Side-chain replacements in a minibinder for Armadillo repeat-containing protein 7

The target is Armadillo repeat-containing protein 7 from Bdelloidea: MFSTPKSLQRRTGRFGVGRSEYLKQLLNEYENQLTNSECKLQLLANLANFSYDPINYDYLRELNIIDLFLDCLKMHTDDDYVHYALAGLCNMSADKINCKLIIEKNPTILICLVKCFFSTRLDIVLNSMVTLMFLCNHNEQEKNELIQRNEIRECLEKYSQSKDVRLSNMAKLFLQDYFP

The starting minibinder is: MTKEEKLQLIADAYAEEVKSVLSKYEEDDDAEEVLASILAELGPYRLLVIKYFKEDSAKTVVKLIREHFA

Co-folded model of the target and the binder:
Amino acid sequence: MFSTPKSLQRRTGRFGVGRSEYLKQLLNEYENQLTNSECKLQLLANLANFSYDPINYDYLRELNIIDLFLDCLKMHTDDDYVHYALAGLCNMSADKINCKLIIEKNPTILICLVKCFFSTRLDIVLNSMVTLMFLCNHNEQEKNELIQRNEIRECLEKYSQSKDVRLSNMAKLFLQDYFP
Amino acid sequence: MTKEEKLQLIADAYAEEVKSVLSKYEEDDDAEEVLASILAELGPYRLLVIKYFKEDSAKTVVKLIREHFA
């Protein structure tokens, strides 16, 4: 039996309890010391996927999910965790209130995301690029700090020549917007 | 670069992402894990569409992507 994105969303949206209580249960299981690493990773991926739909933003903020994602980004050594935390932050950065909270909760977020630019994992690089673009789109101070970092421009120029169009096209868009 | 040119860059990258994800999960992998990975990879492309077209609705974003691949 094979689940599609629509099937997964239907299953997460049709519980007998309220949405807030379901998300709280996911968080509690993630934080449970008995939950093994594979299950924790799946729970993190699910929480990140709930951040895809803006209807969940109030619930996710109430549960402090931004803190969870930021802790994983800063502290976790497993790139799968870092990837899903970045995916969650990326999705939430579509909202100005969430961007404000991300910056308030981690004033060094730009440094964290720039480090992700140099990851060997394409999924980490792409999510960090777009998250940073949205944070800078909503915060002039972050934008001004970004454009002063020559190593970012040099990295993007190199990436724009990549044979992988995911990397080269994203880099071209980033350069167009911030390093014209 | 025009908005249409930016959309083309996004669409080409998205198409490559879908191809990449499907190549990893073609056979007997856990469907829930495959689905979670697909959704995690879609976020950046959705956000770029929102950025350049100022479309905040999920319906509008899906429509734009669908029209490109139809």
């Amino acid at each position: 039996m094979f689940s599609t994105p629509k099937s997964l969303q239907r299953r997460t949206g049709r519980f007998g309890v309220g949405r807030s209580e379901y998300l709280k249960q996911l968080l509690n299981e993630y934080e449970n010391q008995l939950t093994n690493s594979e299950c924790k990773l799946q729970l993190l991926a699910n929480l990140a996927n709930f951040s895809y739909d803006p209807i969940n933003y109030d619930y996710l903020r109430e549960l402090n999910i931004i803190d969870l994602f930021l802790d994983c980004l800063k502290m976790h050594t497993d790139d799968d965790y870092v990837h899903y935390a970045l995916a969650g932050l990326c999705n939430m950065s579509a909202d100005k209130i969430n961007c404000k909270l991300i910056i308030e909760k981690n004033p060094t977020i730009l440094i964290c995301l720039v480090k992700c630019f140099f990851s060997t994992r394409l999924d980490i690089v792409l999510n960090s690029m777009v998250t940073l673009m949205f944070l800078c789109n909503h915060n002039e101070q972050e934008k001004n700090e970004l454009i002063q970092r020559n190593e970012i421009r040099e990295c993007l120029e190199k990436y724009s020549q990549s044979k992988d169009v995911r990397l080269s096209n994203m880099a071209k868009l980033f350069l167009q917007d911030y390093f014209p | 670069m025009t908005k249409e040119e930016k959309l083309q860059l996004i669409a080409d990258a998205y198409a490559e992402e879908v191809k990449s994800v499907l190549s990893k999960y073609e056979e007997d992998d856990d469907a829930e894990e495959v689905l979670a990975s697909i959704l995690a990879e879609l976020g950046p492309y959705r956000l770029l569409v929102i950025k350049y077209f100022k479309e905040d609705s999920a319906k509008t974003v899906v429509k734009l992507i669908r029209e490109h691949f139809a």

Nothing here is measured in a lab: the structures and the effect of every replacement are computed predictions.

Binder Arg46, in helix 4, lies against target Tyr52 and hydrogen bonds to its backbone. How would you characterise the impact of Arg46Phe on the bound state? The predicted bound state is essentially unaltered, so the starting design remains the parent, the best so far and the basis of the next round. Phe46 still rests on target Tyr52 without the hydrogen bond, which suggests that this bond is dispensable.

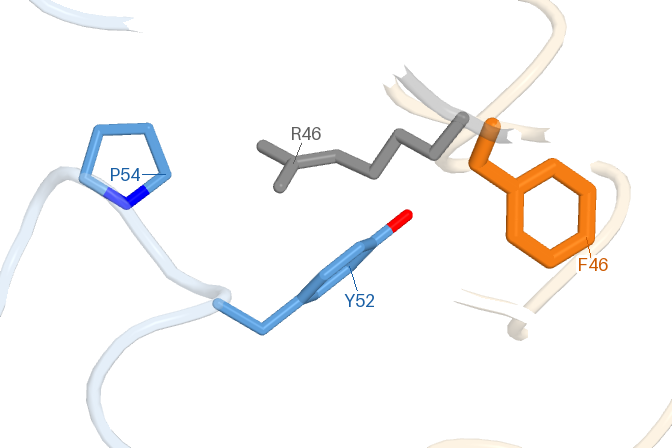
Arg46Phe beside target Tyr52 and Pro54, with the old side chain gray, the new one orange and target residues blue. Throughout, dashed lines are the polar contacts of just the one model drawn; only those that persist from model to model count as bonds in the text.

In binder helix 3, Glu32 and Leu35 make no lasting contact with the target. Does Glu32Asp + Leu35Pro affect how the binder binds? It doesn't appear to in the prediction, and the parent stays. Pro35 grazes target Asn49, and binder Lys51 loses its salt bridge to target Asp177. Proline often disrupts a helix, but seems tolerated here.

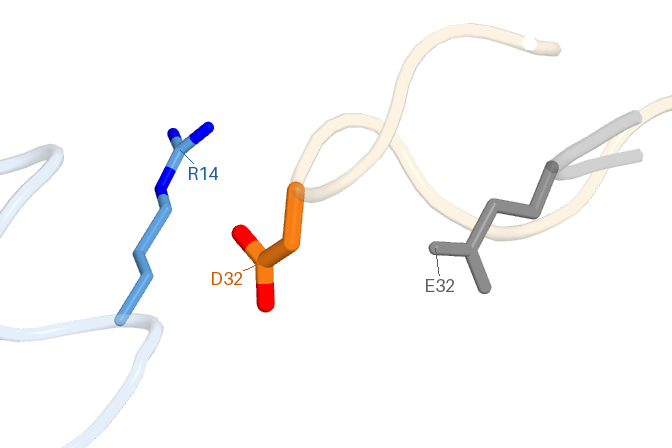
Glu32Asp near target Arg14, with the old binder laid onto the new pose.

Also in helix 3, binder Ser37 has no steady partner, while Ala40 touches target Tyr84. Could Ser37Phe + Ala40Ser give the binder a tighter hold? No, the modelled hold stays similar, and neither replacement is kept. Phe37 now meets Tyr84, and Ser40 makes a backbone hydrogen bond to target Asn49. The Tyr84 contact may simply have changed hands.

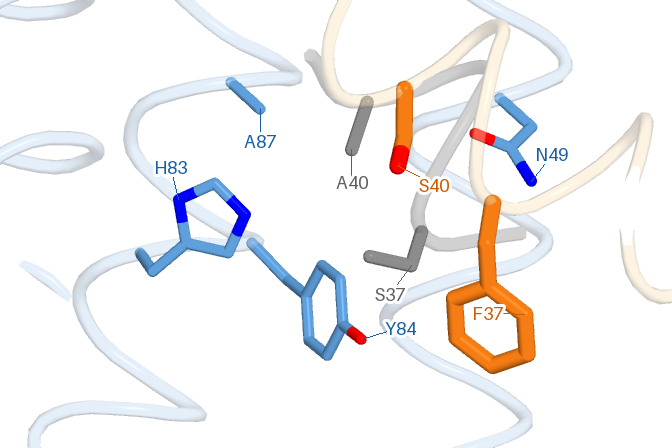
Ser37Phe + Ala40Ser with target Asn49, His83, Tyr84 and Ala87.

Binder Ser20, in helix 2, hydrogen bonds to target Arg166. Which binds more tightly, the Ser20Asp variant or the parent? Neither: they are predicted to be equivalent, so the parent stands. Asp20 sits against Arg166 and forms a salt bridge. Binder Glu17 already pairs with that arginine, so another acid may add little.

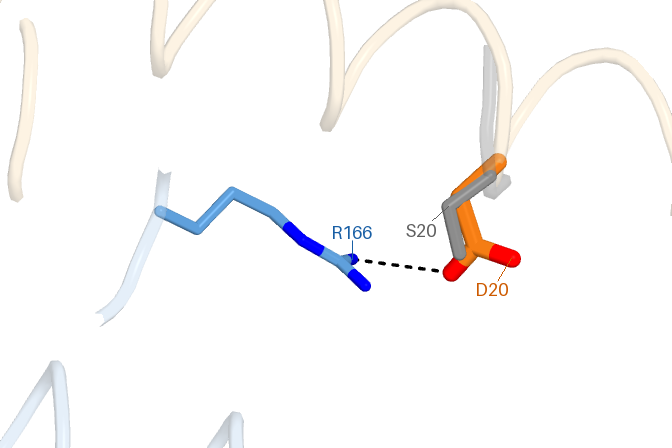
Ser20Asp next to target Arg166.

In binder helix 3, Leu39 only brushes target Asn49 and Tyr52, and Ala40 rests on target Tyr84. What does Leu39Glu + Ala40Arg do to the bound state? The computed bound state is stabilised, and this variant becomes the parent. Glu39 settles against target Tyr52, while Arg40 keeps the Tyr84 contact and both touches and hydrogen bonds to Asn49. Long polar side chains may suit this patch of amide and aromatic groups, though neither replacement can be credited alone.

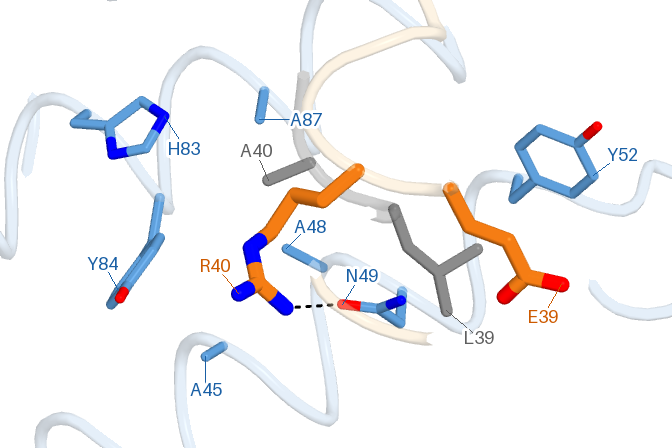
Leu39Glu + Ala40Arg among target residues including Asn49, Tyr52 and Tyr84.

Binder Lys6, in helix 1, touches target Leu173 and forms a salt bridge with Asp177. Binder Leu47, in helix 4, nestles among target Cys90, Val130 and Phe134. Does Lys6Gln + Leu47Ser affect binding? It seems to: predicted binding weakens greatly, and the pair is dropped. The binder cannot be placed reliably, so its new contacts are unknown. Losing the charge pair, the hydrophobic packing or both could be responsible.

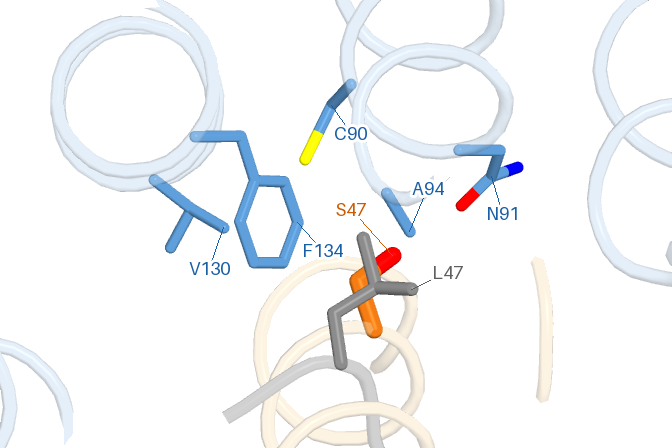
Leu47Ser with target Cys90, Asn91, Ala94, Val130 and Phe134.

Binder Leu9, in helix 1, touches target Asn169 and Leu173, with a backbone hydrogen bond to the former, while binder Arg40 engages target Asn49 and Tyr84. Could Leu9Trp + Arg40His tighten the hold? No, a looser hold is predicted, and the parent is retained. Both new residues keep the old partners, with Trp9 adding target Lys172 and His40 adding target Ala48 and Ala87. Binder Ser20 loses its hydrogen bond to target Arg166, but the contacts do not clearly explain the decline.

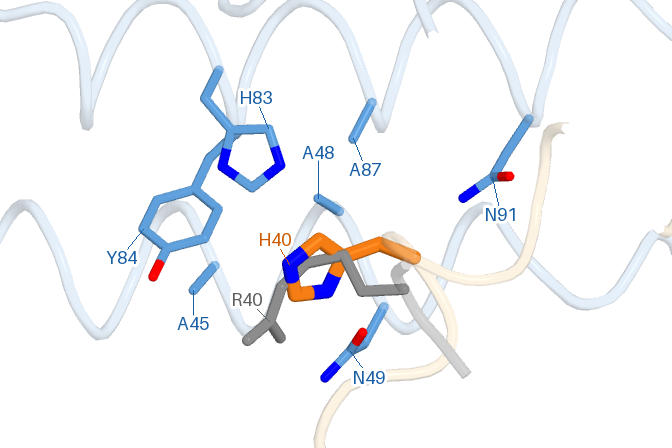
Arg40His among target residues including Ala48, Asn49, Tyr84 and Ala87.

Binder Ala13, in helix 1, sits against target Arg166. Between the Ala13Arg variant and the parent, which binds more tightly? The parent does, by a wide predicted margin, and it is kept. No trustworthy arrangement emerges for the variant. A long, positive side chain probably crowds this spot and may repel Arg166.

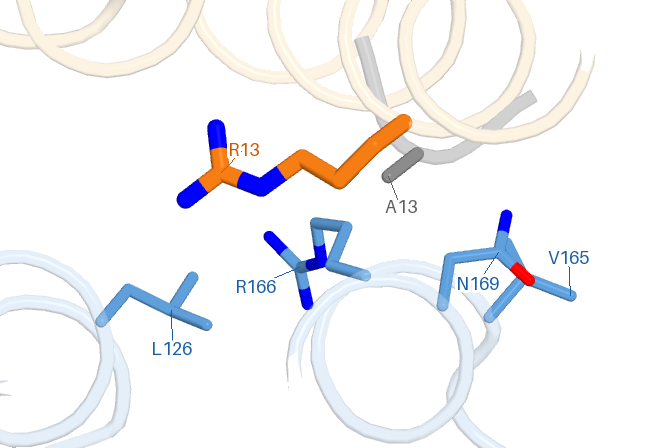
Ala13Arg with target Leu126, Val165, Arg166 and Asn169.

Binder Glu16, in helix 2, lies along target Val165 and Arg166, and binder Arg40 spans target Asn49 and Tyr84. How does Glu16Asp + Arg40Val change the bound state? As modelled, its stability is about the same, so the parent stays. Asp16 reaches only Arg166. Val40 touches target Ala45 and Tyr84 and makes a backbone hydrogen bond to Asn49, while binder Glu39 leaves target Tyr52. Arginine is apparently not essential at position 40.

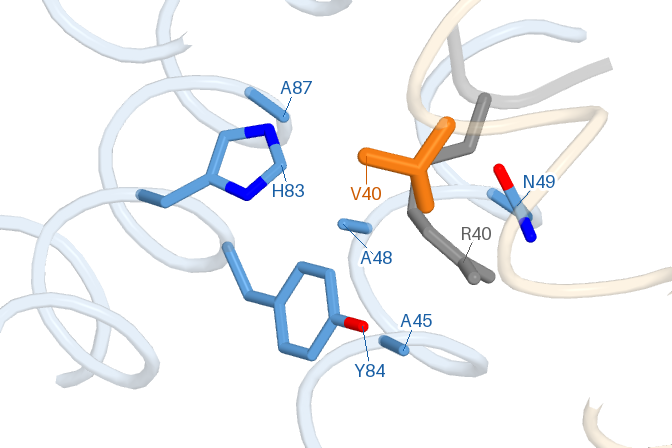
Arg40Val among target residues including Ala45, Asn49 and Tyr84.

Binder Ala13 touches target Arg166, and binder Leu47 meets target Cys90, Val130 and Phe134. Does Ala13Leu + Leu47Phe make a difference to binding? It seems to: computed binding is far weaker, and neither is carried forward. The binder shifts, putting Leu13 against target Asn169 and Met170, and Phe47 against target Pro54, Ala94 and Phe134. Hydrogen bonds from helix 3 to target Asn49 disappear. Either larger side chain may be too bulky for the original fit.

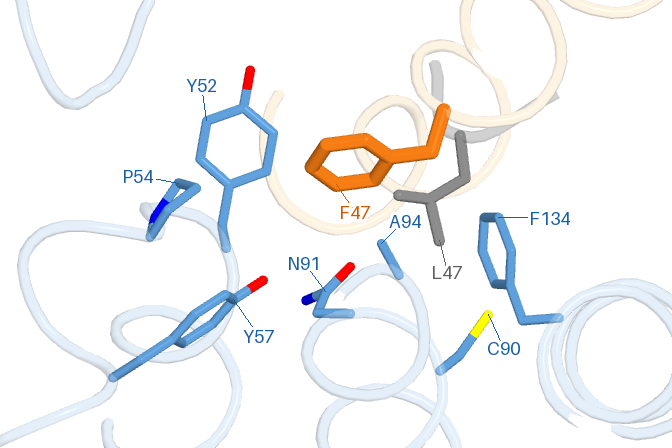
Leu47Phe among target residues including Pro54, Cys90, Ala94 and Phe134.

Binder Ala36, in helix 3, makes a backbone hydrogen bond to target Asn49. Could Ala36Asp strengthen the binder's hold? No, the expected hold stays similar, and the parent is unchanged. Asp36 makes the same bond and nothing new, as one might expect of a contact that runs through the main chain.

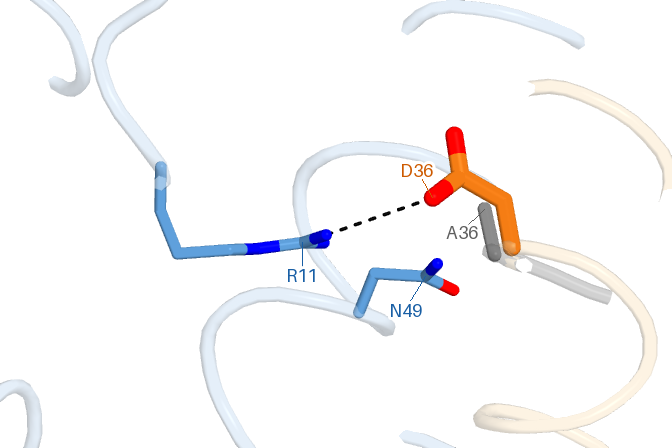
Ala36Asp with target Arg11 and Asn49.

Binder Glu32, in helix 3, has no settled contact with the target. Which binds more tightly, the parent or a variant with Glu32Asp alone? Neither; the predictions look equivalent, and Glu32 stays. Asp32 only skims target Arg10. Shortening a peripheral side chain while keeping its charge probably changes little.

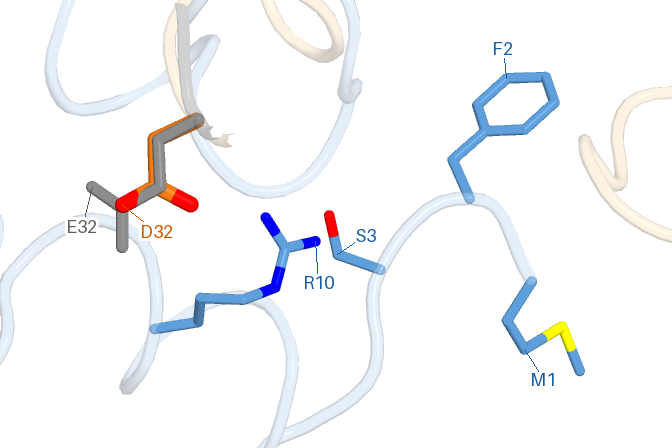
Glu32Asp with target Met1, Phe2, Ser3 and Arg10.

Binder Glu17, in helix 2, forms a salt bridge with target Arg166, while Gly43, in a binder loop, just reaches target Asn91. What is the impact of Glu17Arg + Gly43His on the bound state? The predicted bound state is strongly destabilised, and the pair is discarded. Arg17 still touches Arg166, now with a like charge. His43 contacts target Tyr52 and Asn91 and hydrogen bonds to the tyrosine's backbone. Charge repulsion is a plausible cause, but losing a flexible glycine could also strain the loop.

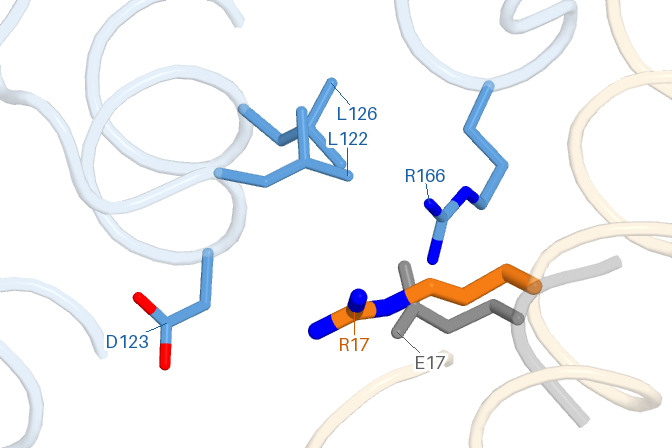
Glu17Arg with target Leu122, Asp123, Leu126 and Arg166.

Binder Glu16 contacts target Val165 and Arg166, and binder Leu47 covers target Cys90, Val130 and Phe134. Does Glu16Ser + Leu47Tyr alter binding? It seems to: modelled binding weakens, so the parent remains. Ser16 keeps only Arg166, and Tyr47 only Phe134. A rigid ring with a polar tip may fit this hydrophobic patch less well than leucine, although the serine could share the blame.

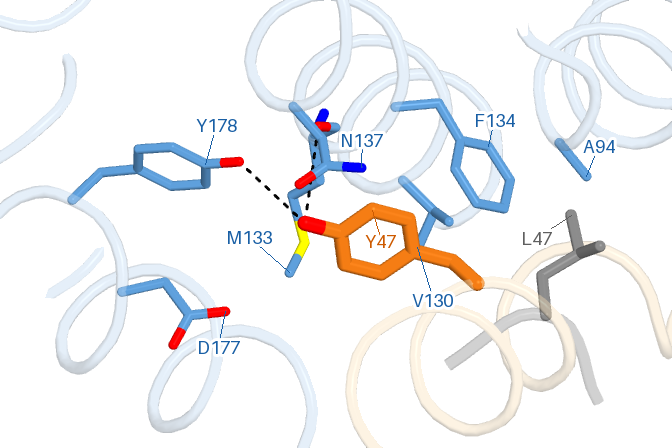
Leu47Tyr among target residues including Val130, Met133 and Phe134.

Binder Lys6 engages target Leu173 and Asp177, and Pro44, in binder helix 4, rests on target Asn127 and Val130. Could Lys6Asn + Pro44Ala give a tighter hold? No, the predicted hold is much looser, and the variant is set aside. The binder moves: Asn6 hydrogen bonds to the backbone of target Asn169, and Ala44 retains only Val130. Binder Lys3 takes over the old partners of Lys6, while Leu9 loses its contact with Leu173 and its bond to Asn169. Helix 1 seems to slip out of register, and either replacement could contribute.

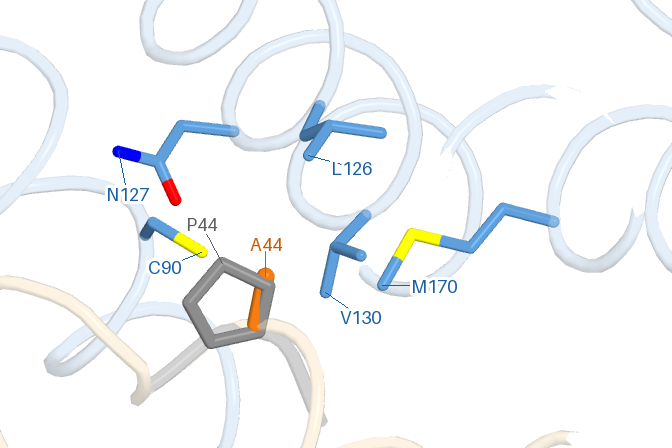
Pro44Ala with target Cys90, Leu126, Asn127, Val130 and Met170.

Binder Tyr14, in the loop between helices 1 and 2, has no steady partner on the target. Which binds more tightly, the Tyr14Glu variant or the parent? The variant does, by a large predicted margin, and it becomes the parent. The binder repositions so that Glu14 lies against target Arg166, which binder Ala13 and Glu16 leave. Binder Tyr45 now touches Arg166 and hydrogen bonds to its backbone, and Pro44 gains target Leu126. Glu14 shows no salt bridge, so the benefit may come from general charge attraction and a better seating of helix 4.

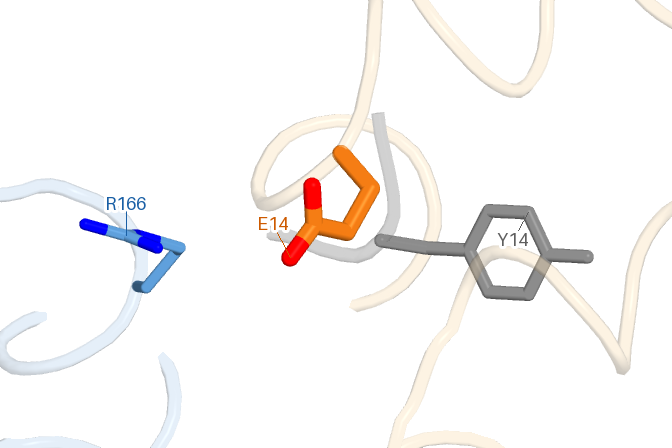
Tyr14Glu next to target Arg166.

The best design overall carries Tyr14Glu + Leu39Glu + Ala40Arg. Its interface is modelled with confidence, and it is predicted to bind far better than the start.

Its sequence is: MTKEEKLQLIADAEAEEVKSVLSKYEEDDDAEEVLASIERELGPYRLLVIKYFKEDSAKTVVKLIREHFA

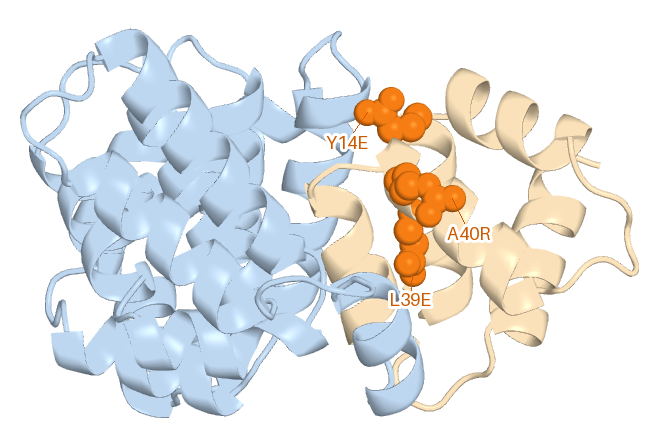
The whole final complex, with the target pale blue, the binder pale orange and side chains that differ from the start as orange spheres.

What, then, does this target want from a binder? The predictions favor a hydrophobic centre on binder helix 4, with Pro44, Leu47 and Leu48 gathered around target Val130, and Tyr45 bonding to the backbone of target Arg166 and Met170. Binder Leu9 and Ile10 cover target Leu173. At the rim they favor complementary side chains: binder Lys6, Lys51 and Tyr52 pair with target Asp177, and an acid at binder position 14, the clearest single gain, meets target Arg166. Binder Glu39 and Arg40 help as a pair in the earlier pose but have no steady contacts in the final one.

The predictions argue against arginine at binder position 13. They also caution against reversing the charge of Glu17, enlarging Gly43, shortening Lys6, removing Pro44, or giving position 47 a small polar or aromatic side chain, though each of these appears only alongside another replacement. Changes at binder positions 20, 32, 35, 36, 37 and 46 make little predicted difference, even when they add a contact.